# Designing a minibinder for the TipAS domain

The target is a TipAS antibiotic-recognition domain protein from Bacillota.

Target sequence: MLEALKEAMLSGDPAGEAAQRAADLHRQWLGFWWNHYSKEAHAGLARMYVEDERFKAYYDRVHPGAAEFLKEAILIYTGMKDR

Starting binder sequence: NPPLTPREREYYELGVPMLDISLPFVAENATLADLKVYAAIFFDEDDYKQVDINDYEALKAKVYAKLQAKKDELKALLAQ

Backbone model:
């Protein structure tokens, strides 16, 4: 998942195929310990990643701006971008 | 208990640090909307019956307890 995010950052396109694969891997990772998947919850979690410095720092280790990029990729992935 | 596959172990090892970040976030910074996201992920029907999701302090306490329990579960699985 984090390696896929790093590769997707090189593309610079959160709507691109690499970024959408990273978002799907993120969903699959959460599915190992989530009880129920919901697109709304996935998008809500993604928004948290940029709102708290501790979450942001976790992802930005991969590449500067990775938390924001992953958030945009997940919002596109879930269809929740305009919500 | 079946042993963890390498993929399961990797994913649970990634989950523990995320829960370690989530616990203080819930205690200190989470909004009602954020708590509802955690409820959507971790609550079953009985959990929803036990709390009013519009009661900020009650929902926060229940979400915190669920996250702590999930962290303990993952750590126990990883110790096998």
């Amino acid at each position: 998942m984090l390696e896929a995010l790093k590769e997707a950052m090189l593309s610079g396109d959160p709507a691109g195929e690499a970024a959408q694969r990273a978002a799907d891997l993120h969903r699959q990772w959460l599915g190992f310990w989530w009880n129920h998947y919901s697109k709304e919850a996935h998008a809500g979690l993604a928004r948290m990643y940029v709102e708290d410095e501790r979450f942001k720092a976790y992802y930005d280790r991969v590449h500067p701006g990775a938390a924001e990029f992953l958030k945009e990729a997940i919002l596109i992935y879930t269809g929740m971008k305009d919500r | 208990n079946p042993p963890l596959t390498p993929r399961e172990r990797e994913y649970y090892e990634l989950g523990v640090p995320m829960l370690d970040i989530s616990l203080p976030f819930v205690a200190e910074n989470a909004t009602l909307a954020d708590l509802k996201v955690y409820a959507a992920i971790f609550f079953d029907e009985d959990d929803y019956k036990q709390v009013d999701i519009n009661d900020y302090e009650a929902l926060k306490a229940k979400v915190y307890a669920k996250l702590q329990a999930k962290k303990d579960e993952l750590k126990a699985l990883l110790a096998q």

Every structure and binding effect we discuss is computed rather than measured.

## Around the target's Met48 and Arg54

We begin with the starting binder as our reference and make the mutation V37I. In the binder's second helix, Val37 rests against the target's Ala41, Gly44, Leu45 and Met48. Predicted binding stays about the same, so the reference stands. Isoleucine keeps all these partners but Leu45, and its extra carbon seems to buy nothing.

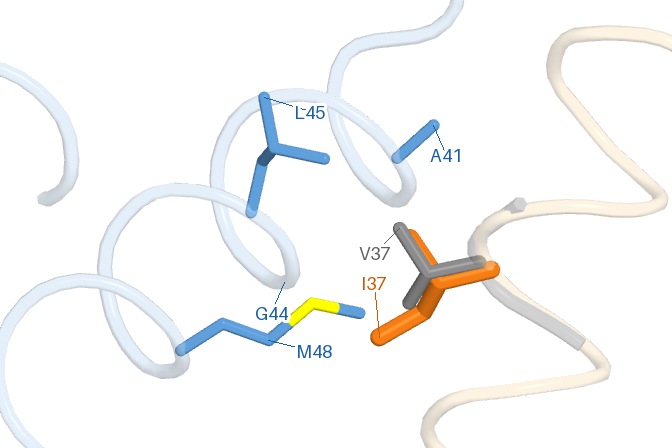
V37I beside the target's Ala41, Gly44, Leu45 and Met48, with the old side chain gray, the new one orange and target residues blue. Each close-up shows one of several predicted models, with close polar atoms joined by dashes; the description keeps to bonds found in a majority of the models.

Next, E28D shortens a glutamate in the binder's first helix that forms a salt bridge with the target's Arg54. The predicted effect is negligible, and we keep the reference. Aspartate makes no lasting contact with the target, which suggests that this bridge contributes little.

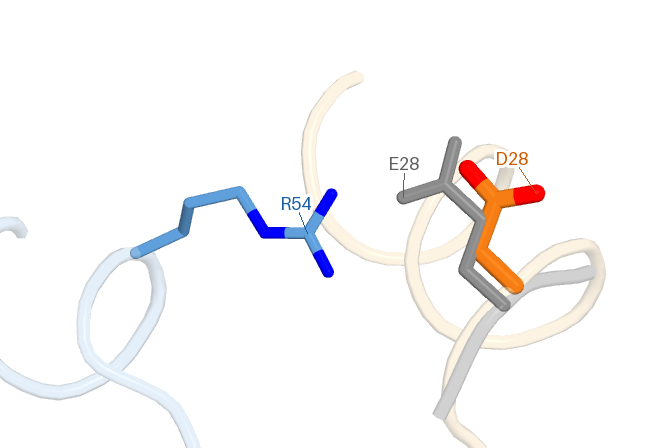
E28D with the target's Arg54.

Now take L14I, I21L and L74G together. In the first helix, Leu14 touches the target's Trp29, and Ile21 its Arg54, Phe55 and Tyr58; in the fourth, Leu74 grazes its Trp33. Binding is predicted to be much the same, and none is retained. Both swapped isomers keep their partners, while Gly74 loses touch. New packing on the target's Trp33 may offset lost hydrogen bonds to its Asn35.

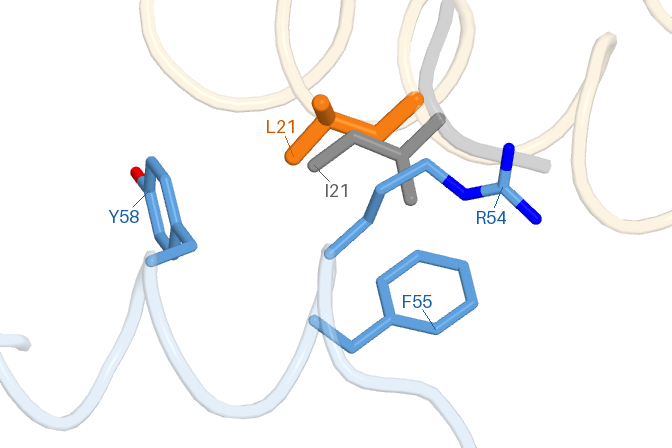
I21L with the target's Arg54, Phe55 and Tyr58.

F25M replaces a first-helix ring lying against the target's Met48, Asp52 and Phe55. This design is predicted to match the reference, which stays. Methionine holds only Asp52, but the binder's Pro17 and Met18 gain contacts with the target's Tyr58 and Tyr59, respectively, perhaps compensating.

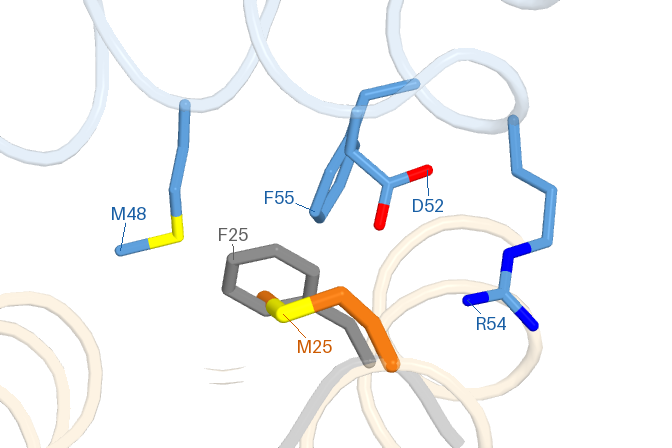
F25M with the target's Met48, Asp52, Arg54 and Phe55.

## Near the target's tryptophans

In the second helix we try I41N. Ile41 contacts the target's Trp34 and Leu45, and pairs backbone to backbone with its Asn35. Predicted binding hardly moves, so we leave the mutation behind. Asparagine gives up Leu45, keeps the rest and adds a backbone hydrogen bond to the target's His36. Main-chain bonding may explain why a polar replacement is tolerated.

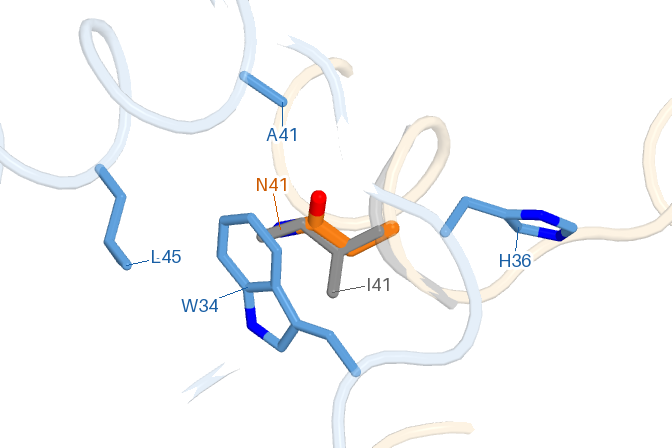
I41N with the target's Trp34, His36, Ala41 and Leu45.

M18H changes a first-helix methionine surrounded by the target's Trp29, Tyr49, Phe55 and Tyr58. The mutation is predicted to improve binding, and this design becomes the reference. Histidine trades Tyr58 for Trp33 and Leu45, and hydrogen-bonds to Tyr49. A compact, polar ring plausibly suits this site because it can nestle among aromatics while satisfying a tyrosine hydroxyl.

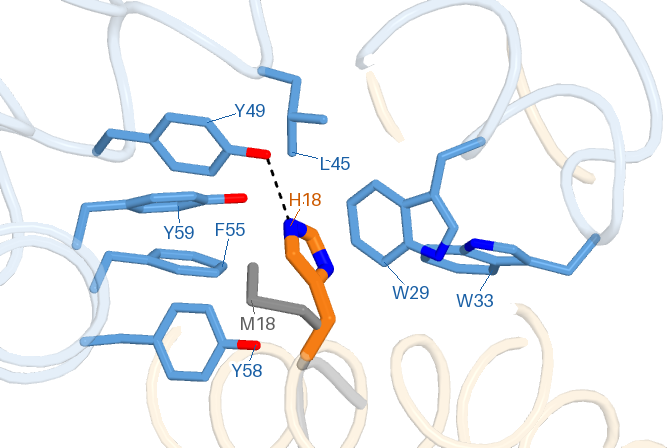
M18H among the target's Trp29, Trp33, Leu45, Tyr49, Phe55, Tyr58 and Tyr59.

Next door, L19Y alters a leucine that now leans on the target's Trp33. It is predicted to impair binding, and we discard it. Tyrosine only brushes Trp33, and the binder's His18 loses the target's Trp33 and Leu45, along with its hydrogen bond to Tyr49. The bigger ring probably unseats its neighbor.

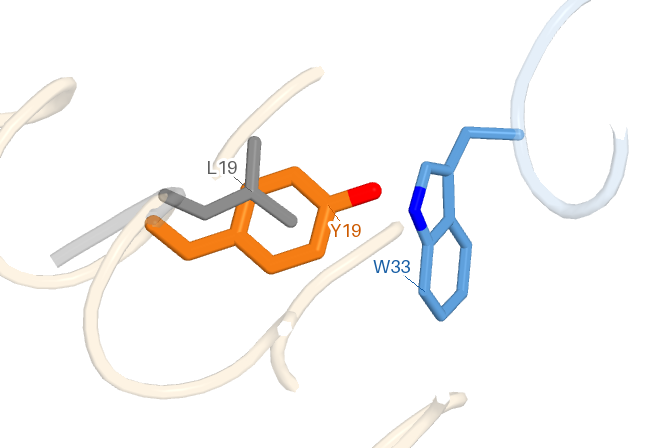
L19Y with the target's Trp33.

## The acidic edge and the Trp33 loop

This design combines G15A and N29D in the first helix with D34N in the second. Gly15 skims the target's Trp29 and Trp33, Asn29 hydrogen-bonds to its Asp52, and Asp34 touches its Met48 while sitting near the like-charged Glu51. The trio is predicted to improve binding greatly, and all three enter the reference.

Ala15 now packs against both tryptophans. Asp29 forms a salt bridge with the target's Arg54, though close to the negative Asp52. Asn34 keeps Met48 and replaces the likely repulsion from Glu51 with a hydrogen bond. Each could help, and we cannot divide the credit.

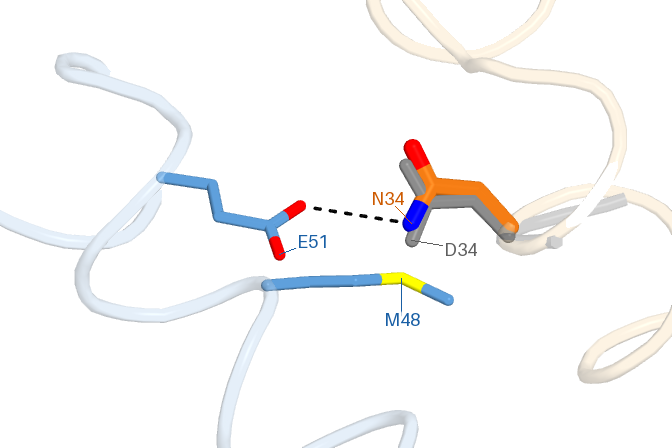
D34N with the target's Met48 and Glu51.

K70V takes us to the fourth helix, where Lys70 lies along the target's Trp33 and hydrogen-bonds to that residue's backbone and to Asn35. Valine is predicted to impair binding severely, so lysine stays. The short side chain scarcely reaches Trp33 and makes neither bond. This loop apparently needs both length and a hydrogen-bond donor.

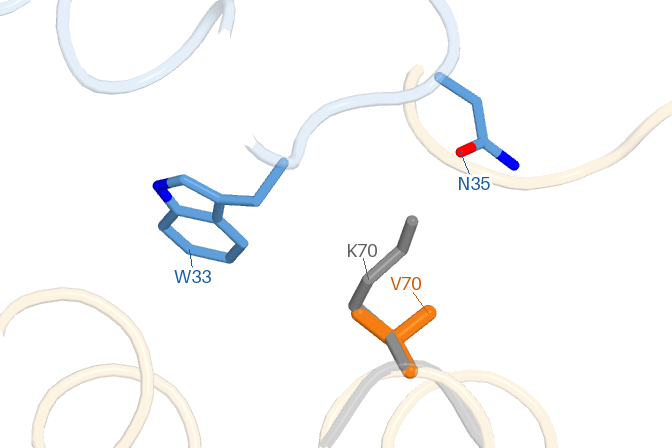
K70V with the target's Trp33 and Asn35.

## The aromatic cluster and its surroundings

With S22V we change a first-helix serine in faint contact with the target's Phe55. The substitution is predicted to impair binding and is dropped. Valine does pack against Phe55, but the binder's His18 loses the target's Leu45. Added bulk may shift the helix enough to cost more than it gains.

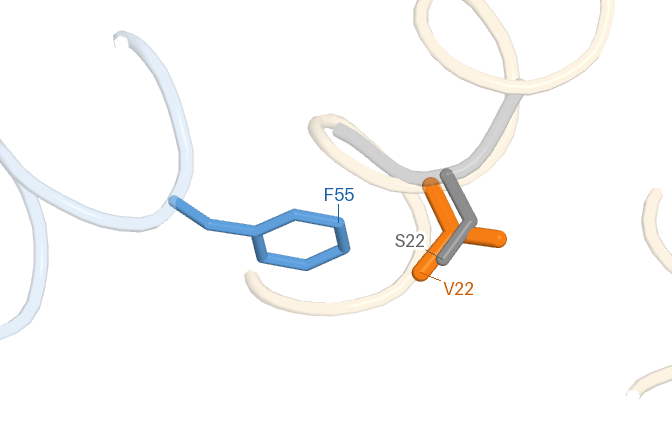
S22V with the target's Phe55.

Consider L14I, Y38F and F42M together. Leu14 touches the target's Trp29 and makes a backbone hydrogen bond to its Tyr58. In the second helix, Tyr38 meets the target's Met48, while Phe42 covers its Trp33, Trp34 and Asn35, also bonding to Asn35 through the backbone. The combination is predicted to impair binding sharply, and the reference holds.

Ile14 and Phe38 keep their contacts, but Met42 only grazes the target's Asn35 and His36, and the binder's Lys70 loses its bond to Asn35. Removing the ring at 42 is the likeliest cause, though it is not tested alone.

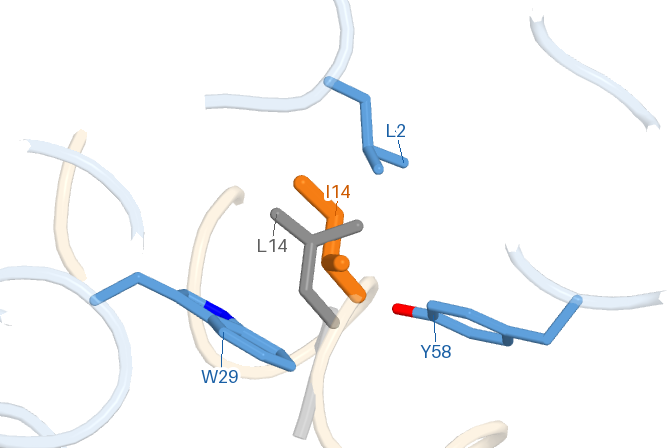
L14I with the target's Leu2, Trp29 and Tyr58.

Next come H18M, D29G and F42Q. They replace the histidine bonded to the target's Tyr49, the aspartate paired with its Arg54, and the ring covering its Trp33 loop. Together they are predicted to impair binding, and none is kept. Met18 touches many aromatics but loses Leu45 and the Tyr49 bond. Gly29 has no stable partner, and Gln42 hydrogen-bonds to the target's Asn35 without packing on the tryptophans. Any of these losses could matter.

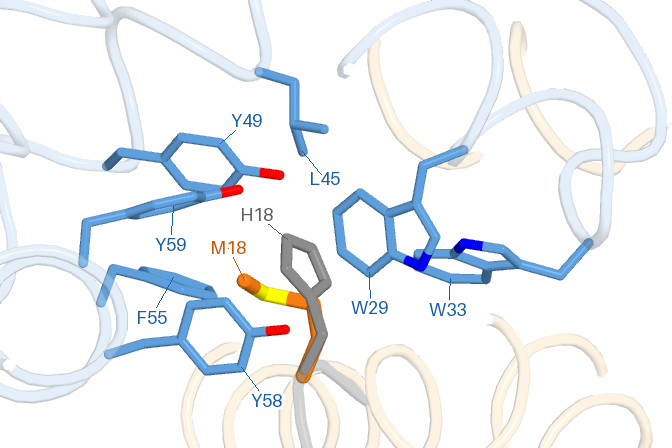
H18M among the target's Trp29, Trp33, Leu45, Tyr49, Phe55, Tyr58 and Tyr59.

A15L enlarges the alanine tucked against the target's Trp29 and Trp33. We find it is predicted to impair binding heavily, so alanine remains. Leucine touches the same tryptophans, but the binder's His18 leaves the target's Leu45 and picks up Tyr58 and Tyr59, while Ile41 loses its backbone bond to the target's His36. The space probably fits only a small side chain.

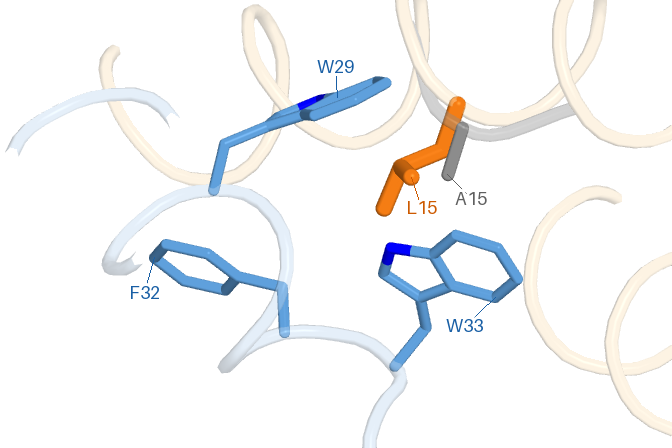
A15L with the target's Trp29, Phe32 and Trp33.

Now we apply Y11M, A40T and K70E. First-helix Tyr11 contacts the target's Trp29 and Phe32, second-helix Ala40 brushes its His36, and Lys70 bonds to its Trp33 and Asn35. This set is predicted to impair binding, and we put it aside. Met11 preserves the old contacts and Thr40 meets the target's Ala41, but Glu70 loses both hydrogen bonds. A carboxylate cannot donate as lysine does, so suspicion falls on position 70, in line with K70V.

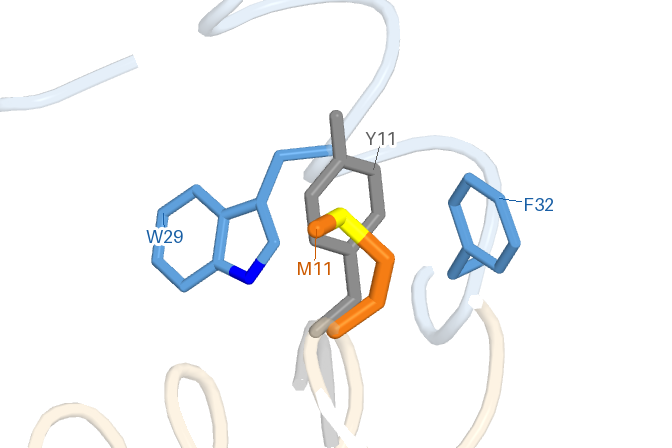
Y11M with the target's Trp29 and Phe32.

Another design joins H18Y, F42M and F43L. His18 sits in the target's aromatic cluster, Phe42 covers its Trp33 loop, and Phe43, in a binder loop, makes a backbone hydrogen bond to its His36. These mutations are predicted to impair binding substantially and are not adopted. Tyr18 still bonds to the target's Tyr49 but misses Leu45, Met42 keeps only its backbone bond, and Leu43 disengages. Preserving the Tyr49 bond does not appear sufficient amid these other losses.

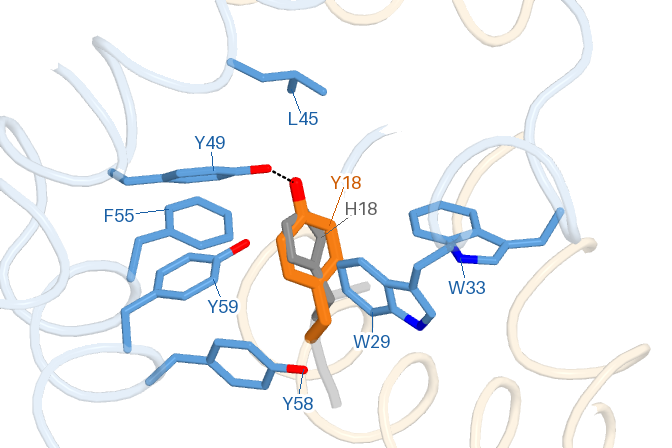
H18Y among the target's Trp29, Trp33, Leu45, Tyr49, Phe55, Tyr58 and Tyr59.

Y38F, on its own, removes the hydroxyl from the ring resting on the target's Met48. It is predicted to improve binding and joins the reference. Phenylalanine keeps Met48, and the binder's Pro17 gains the target's Tyr58. The contacts explain little, though a nonpolar ring may be easier to bury here. The earlier loss with L14I and F42M therefore probably came from those companions.

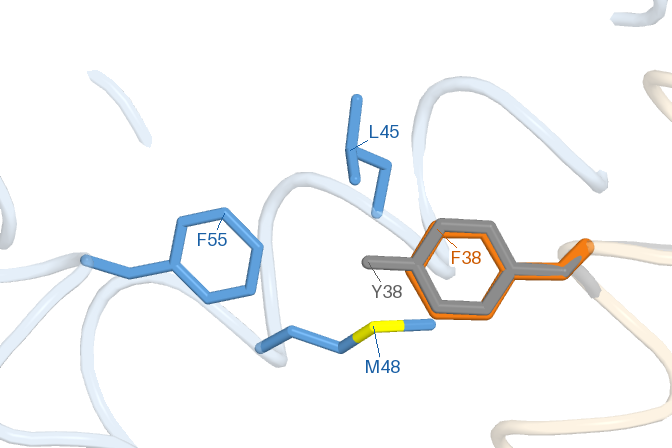
Y38F with the target's Leu45, Met48 and Phe55.

We turn to H18L, S22L and I41T. His18 packs in the target's aromatic cluster and bonds to its Tyr49, Ser22 grazes its Phe55, and Ile41 touches its Trp34 and Ala41, with a backbone bond to His36. The design is predicted to impair binding markedly, leaving the reference in place. Leu18 loses Leu45 and Tyr49, Leu22 presses on Phe55, and Thr41 loses Ala41. Earlier single mutations point toward positions 18 and 22, without settling the matter.

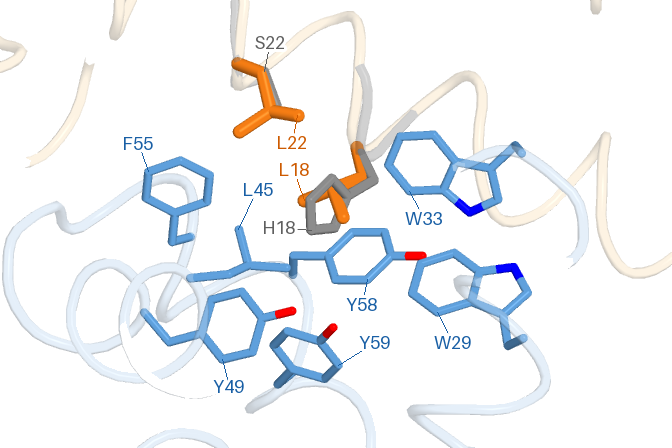
H18L and S22L with the target's Trp29, Trp33, Leu45, Tyr49, Phe55, Tyr58 and Tyr59.

## What this target wants

The best design carries G15A, M18H, N29D, D34N and Y38F, and is predicted to bind far better than the starting binder.

Final binder sequence: NPPLTPREREYYELAVPHLDISLPFVAEDATLANLKVFAAIFFDEDDYKQVDINDYEALKAKVYAKLQAKKDELKALLAQ

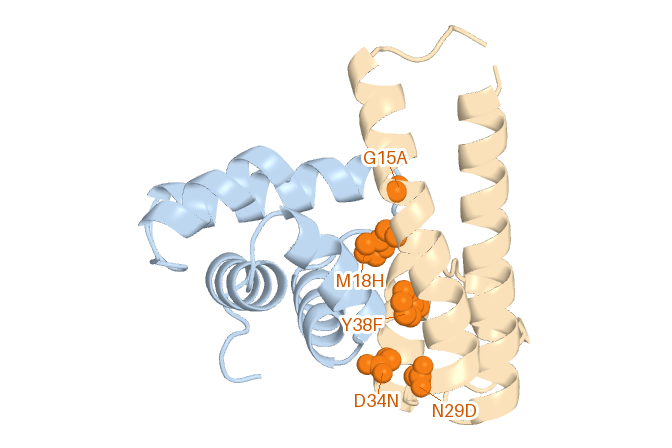
The final complex, with the target pale blue, the binder pale orange and side chains that differ from the start as orange spheres.

The predictions favor histidine at binder position 18, packed among the target's aromatics, bonded to its Tyr49 and reaching its Leu45. Nearby they favor alanine at 15, leucine at 19 and serine at 22. Larger side chains at each are predicted to impair binding, and all cost His18 its contact with Leu45.

Along the target's Trp33 loop, the models prefer the binder's Lys70 for its reach and hydrogen bonds, and probably Phe42, though that is only changed in combinations. Against the target's Met48, they favor phenylalanine at binder position 38. The binder's Asn34 beside the target's Glu51 and Asp29 beside its Arg54 are supported only as a package with Ala15.

Binder positions 25, 28, 37 and 41 tolerate the single substitutions tried. What the predictions advise against is crowding His18, stripping hydrogen-bond donors from the loop contact, and assuming that more hydrophobic bulk means a better fit.